Student: The target is retinol binding protein 1.

Target sequence: MPADFNGYWKMLSNENFEEYLKALDVNVAVRKIASLLKPDKEIVQNGDHMIIRTLSTFRNYIMEFDVGQEFEEDLSGVDDRKCMTKVSWEGDKLQCVQKGEKEGRGWTQWIEGDELHLEMRVQGVICKQVFKKVQ

Starting binder: SSARMKRLKALMAMYLFFKANYRAQYAKVARMKANGEQGTDEYKHAVKELQAYFDAIESYAEMIRQ

Structure prediction before any mutation:
Amino acid sequence: MPADFNGYWKMLSNENFEEYLKALDVNVAVRKIASLLKPDKEIVQNGDHMIIRTLSTFRNYIMEFDVGQEFEEDLSGVDDRKCMTKVSWEGDKLQCVQKGEKEGRGWTQWIEGDELHLEMRVQGVICKQVFKKVQ
Amino acid sequence: SSARMKRLKALMAMYLFFKANYRAQYAKVARMKANGEQGTDEYKHAVKELQAYFDAIESYAEMIRQ
């Protein structure tokens, strides 16, 4: 059965996010602020249709997509790039490829108990985030 | 030039954005102090955010002057 990402999730940890943003050419002042934030995630999953909202007081980032369908992702509010993005199931994990200027850009997301795990990658740099489901 | 003006507009937009966030964070920290939260990890983190916004304002002000 596919993983169930539905819910509201609060950040527990955020490893190496500043280096991930540096690889995306995010300005030093912005990446230092962003590395201090503890954004929430709100996910609505209906079969293969997903809305993932990353919410903070600084900036919000919202993805809406169908698994298996390539789409143009507007990364305004992250590094202001556009990518041709595709999210697929690999077992019970979501695997995302973000094709564009930056090589090796993508992420993997999965569930471990009541924790949401996210590994983001770009140009060999890895950021690992963990979130806890809120009651 | 058009390129130079575009750069200056982008820097000013970020500068103003950081100033707005600094003022909102300042108010948040003030409310936490009024609520007696100064010893909490949440307060300490909020103060770190406030300082980061201040540093960003100074950084962008310097870039605008160049």

All structures and outcomes here are computed predictions, not measurements.

For the first trial, how does predicted affinity change with the binder mutation Y53S?

Tutor: It falls sharply. Y53, on the binder's second helix, rests against target I33 and F58. With serine, no reliable bound arrangement emerges, probably because a small polar side chain cannot cover those hydrophobic residues. The starting binder remains our reference, the best design so far.

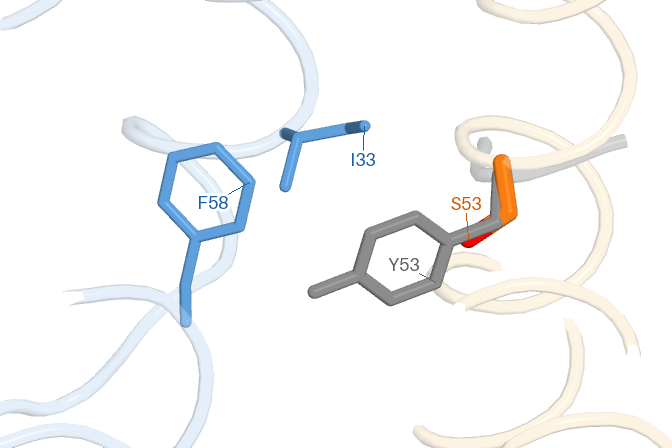
Y53S, with the old side chain in gray, the new one in orange and target I33 and F58 in blue. Only one of the repeated predictions is pictured each time, with dashes for its possible hydrogen bonds; the discussion ignores those that don't recur across predictions.

Student: Is the M63F variant a tighter or looser binder than the reference?

Tutor: Neither; predicted affinity is about the same. M63, late in the second helix, only grazes target N27, and phenylalanine finds no lasting contact. The position seems peripheral, and the reference keeps methionine.

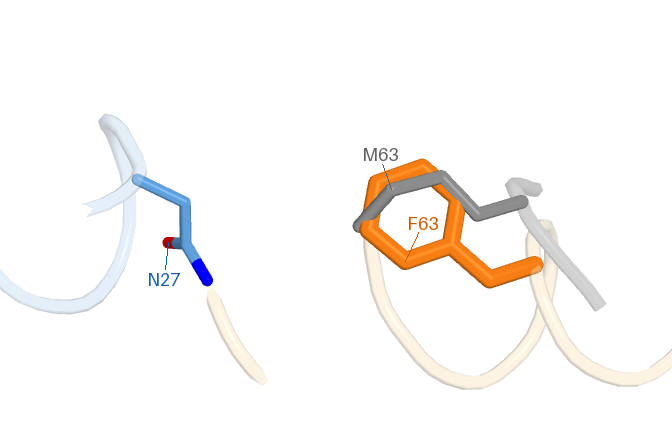
M63F beside target N27.

Student: Is A52L likely to hurt the interaction?

Tutor: Yes, it is predicted to hurt badly. A52, on the second helix, lightly touches target I33 and L36. Leucine would match their chemistry, yet the binder can no longer be placed with confidence, which suggests too little room for it.

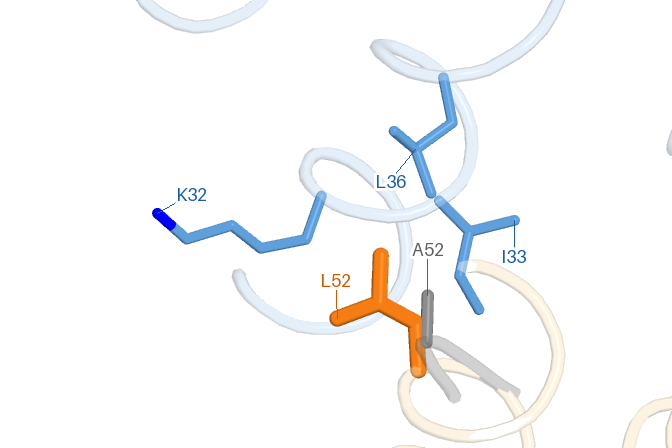
A52L with target K32, I33 and L36.

Student: I'm worried F18W might wreck binding. Should I be?

Tutor: Yes, binding is predicted to worsen greatly. F18, on the binder's first helix, lies against target I33 and F58. Tryptophan leaves the complex uncertain, perhaps because its larger double ring does not fit that space.

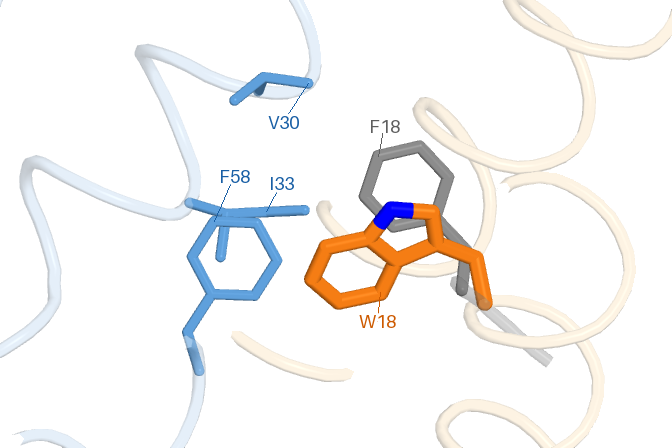
F18W with target V30, I33 and F58.

Student: If we make H45W, do we lose affinity?

Tutor: Yes, predicted affinity falls. H45, on the second helix, leans on target L36 and hydrogen bonds to its backbone. Tryptophan, which also has a ring NH, keeps both interactions, so the contacts do not explain the loss.

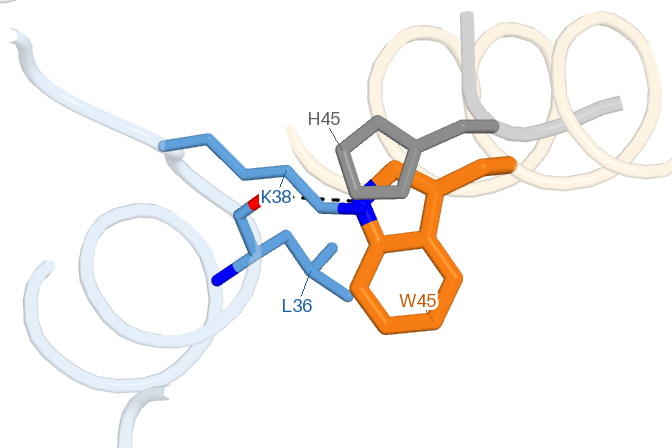
H45W with target L36 and K38.

Student: Does K48I cost us anything in binding?

Tutor: Yes, modelled binding weakens. K48, on the second helix, only brushes target L36. Isoleucine packs more fully there, but binder H45 loses both its packing and its backbone hydrogen bond with that leucine. The new contact seems to displace more valuable ones.

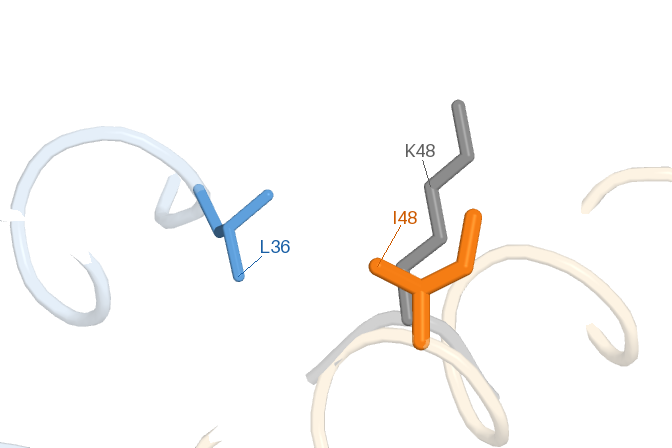
K48I beside target L36.

Student: What happens to predicted affinity with Y53Q?

Tutor: It drops steeply. Glutamine still meets target I33 but gives up tyrosine's contact with target F58. A flexible polar amide is probably a poor substitute for a ring that spans both.

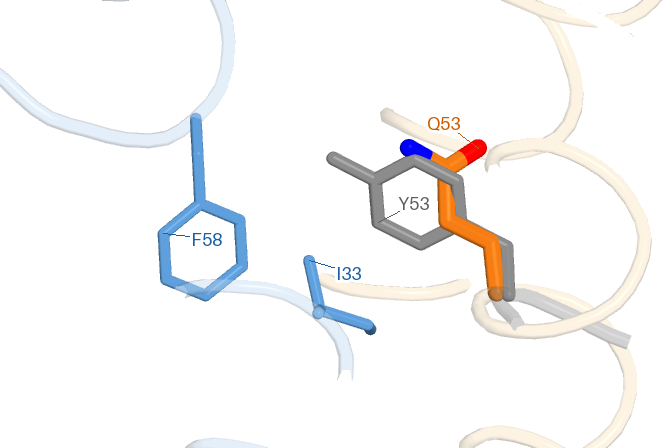
Y53Q with target I33 and F58.

Student: Compared with the reference, is H45R tighter or looser?

Tutor: Far looser, by prediction. Histidine's hydrogen bond and packing at target L36 give way to a complex with no dependable arrangement. Arginine can donate hydrogen bonds too, but its length and charge may suit this spot less well than a ring.

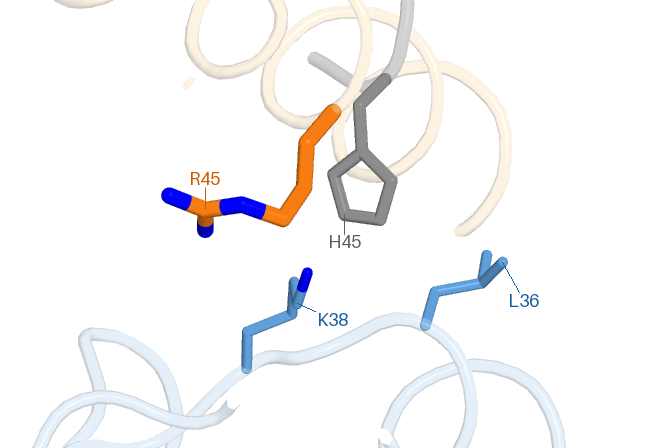
H45R with target L36 and K38.

Student: Would you expect Y53M to harm the interaction?

Tutor: Yes, it is expected to. Methionine only skims target I33 and loses target F58, although binder N21 now reaches that phenylalanine. Hydrophobic character alone apparently cannot replace tyrosine's broad, flat surface.

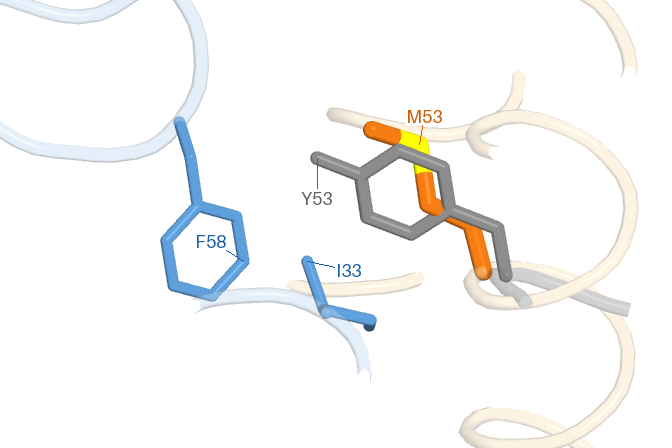
Y53M with target I33 and F58.

Student: Should I worry about A52V?

Tutor: Yes, predicted binding is much worse. Where alanine sits lightly against target I33 and L36, valine yields no trustworthy complex. Even this modest enlargement fares like leucine, suggesting that the helix lies very close to the target here.

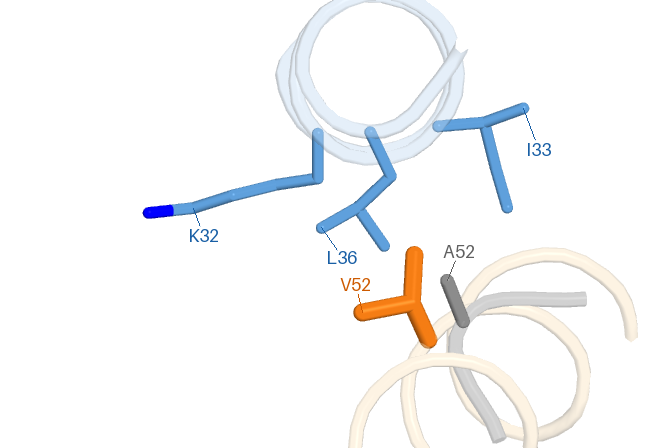
A52V with target K32, I33 and L36.

Student: Do we give up affinity with H45N?

Tutor: Yes, a great deal in the prediction. Asparagine can sometimes mimic histidine's hydrogen bonding, but here no convincing bound arrangement remains. Of the residues tried, only histidine and tryptophan hold target L36, so a ring that both packs and hydrogen bonds may be what matters.

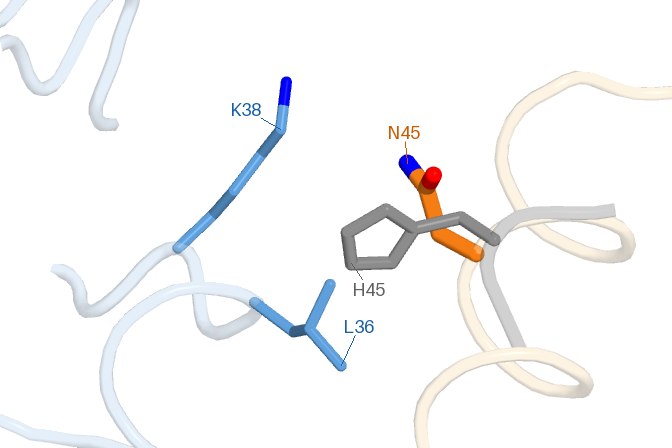
H45N with target L36 and K38.

Student: Is there a binding cost to A56Y?

Tutor: Yes, a large predicted one. A56, on the second helix, just reaches A29 and I33 in a helical stretch of the target. With tyrosine the binder has no reliable placement, plausibly because the bulky ring holds the helices apart.

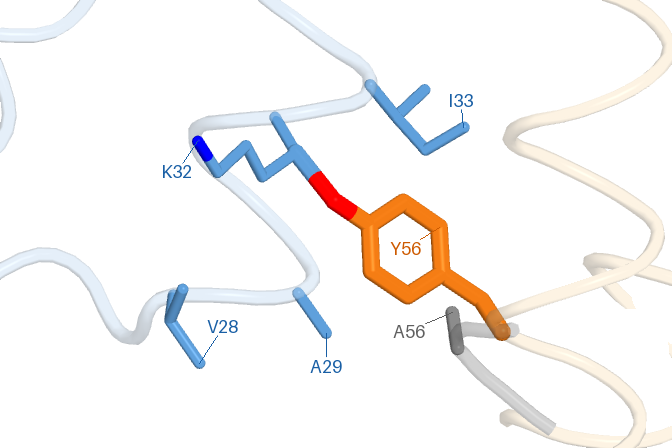
A56Y with target V28, A29, K32 and I33.

Student: How does predicted affinity respond to E49L?

Tutor: It rises sharply. E49, on the second helix, hardly engages target L36 and L37, whereas leucine nestles against both. The likely benefit is that a charged group, costly to bury, gives way to a hydrophobic one matching its neighbours. This variant becomes the reference.

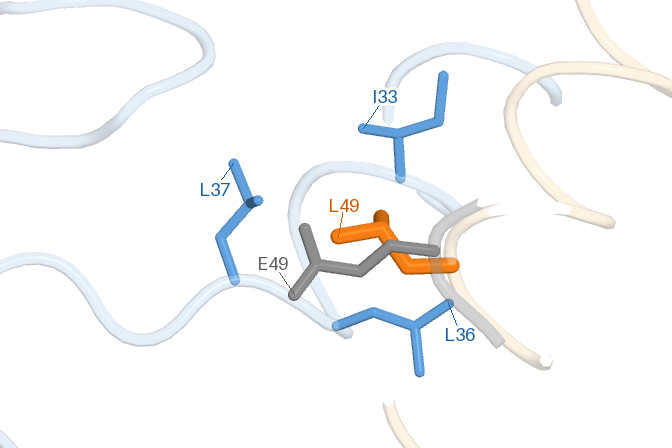
E49L with target I33, L36 and L37.

Student: Does adding F18I make that reference tighter or looser?

Tutor: Tighter, in the prediction. Phenylalanine lies against target I33 and F58, while isoleucine only grazes I33. However, binder N21 gains packing with target F58, and binder Y60 with target V30. The smaller side chain may let the rest of the interface settle. The reference now carries E49L and F18I.

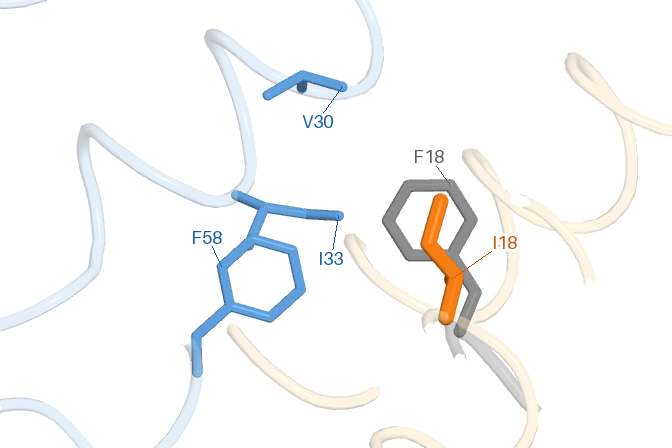
F18I with target V30, I33 and F58.

Student: Is A56M likely to damage the interaction?

Tutor: Yes, the predicted damage is severe. Methionine turns alanine's light touch into packing against target A29, V30 and I33, but binder Y60, a helical turn away, loses target N27 and V30. The added bulk seems to come at that tyrosine's expense.

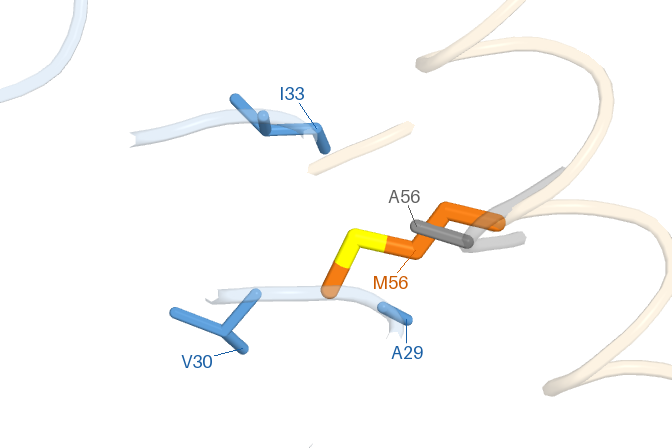
A56M with target A29, V30 and I33.

Student: Should I be concerned that A56E could spoil binding?

Tutor: Yes, computed binding is far weaker. Glutamate presses on target A29 and I33, and binder M14 and I18 gain packing with target V30 and I33, respectively. But binder A52 comes off I33, and Y60 again loses target N27 and V30. The interface appears to shift, and a charge on this hydrophobic surface may add a penalty.

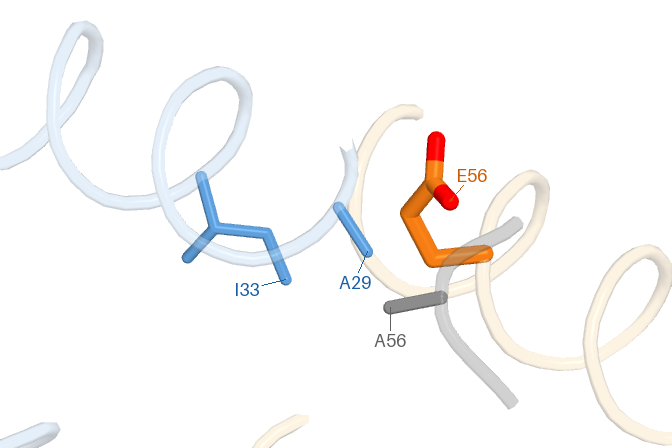
A56E with target A29 and I33.

Student: If we make F17K, does affinity drop?

Tutor: No, predicted affinity is roughly kept. F17, on the first helix, lies against target F58 and R59. Lysine loses R59 but keeps F58 and hydrogen bonds to its backbone, while binder I18 gains packing with target I33 and F58. The changes seem to balance, and the reference retains F17.

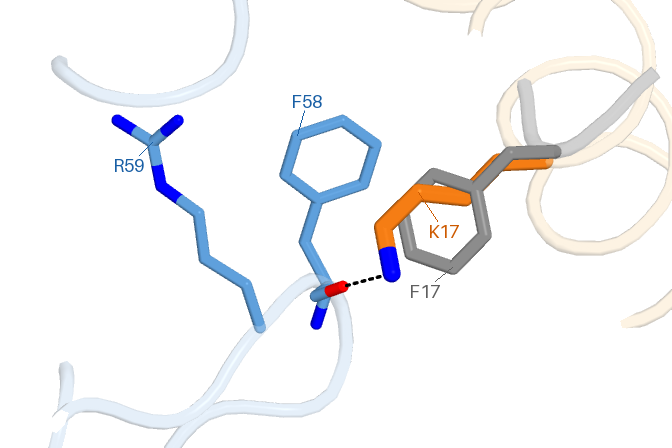
F17K with target F58 and R59.

Student: Does A56L cost us any binding?

Tutor: Yes, predicted binding suffers heavily. Leucine makes fuller contact than alanine with target A29 and I33, and binder H45 picks up packing with target L36. Once more, though, binder Y60 loses target N27 and V30. Hydrophobic and charged replacements share this loss, which points to size as the problem.

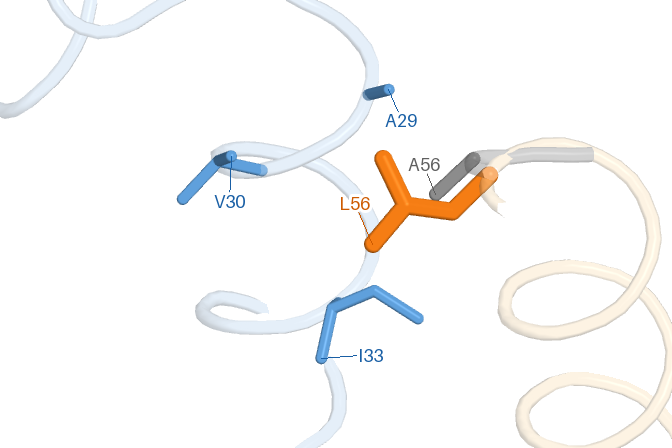
A56L with target A29, V30 and I33.

Student: Describe the change in predicted affinity with L49F.

Tutor: It falls a long way. Phenylalanine contacts target L36 and L37 just as leucine does, so the contacts offer no explanation. The rigid ring may simply fit them less well. The reference keeps L49.

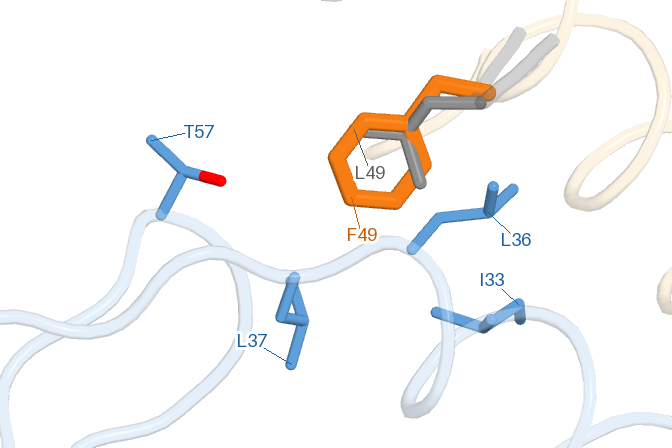
L49F with target I33, L36, L37 and T57.

Student: Which design ranks best overall?

Tutor: The one carrying E49L and F18I. It is predicted to bind far better than the start, and its interface is modelled with confidence.

Its sequence: SSARMKRLKALMAMYLFIKANYRAQYAKVARMKANGEQGTDEYKHAVKLLQAYFDAIESYAEMIRQ

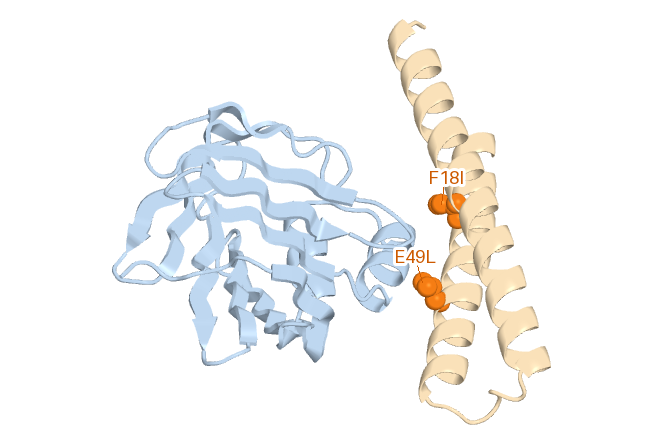
The whole final complex, with the target pale blue, the binder pale orange and the side chains from F18I and E49L as orange spheres.

Student: What does this target want from a binder?

Tutor: The predictions favor a close fit over the target's hydrophobic V30, I33, L36, L37 and F58, supplied mostly by the binder's second helix. They prefer leucine at binder position 49 against target L36 and L37, tyrosine at 53 spanning target I33 and F58, and histidine at 45, which hydrogen bonds to the backbone of target L36 and, in the best design, rests against target K38. Binder K48 also meets L36 and does better than isoleucine. Binder Y60 appears valuable against target N27 and V30, though no trial mutates it.

On the first helix, isoleucine is preferred to the larger aromatic residues at 18, and comes with binder N21 reaching target F58. Position 17 accepts phenylalanine or lysine beside that same loop residue.

The predictions argue against enlarging the alanines at binder positions 52 and 56, removing the ring at 53, replacing H45, or putting glutamate or phenylalanine at 49. A side chain that makes more contact itself can still weaken predicted binding when neighbours such as H45 or Y60 lose theirs.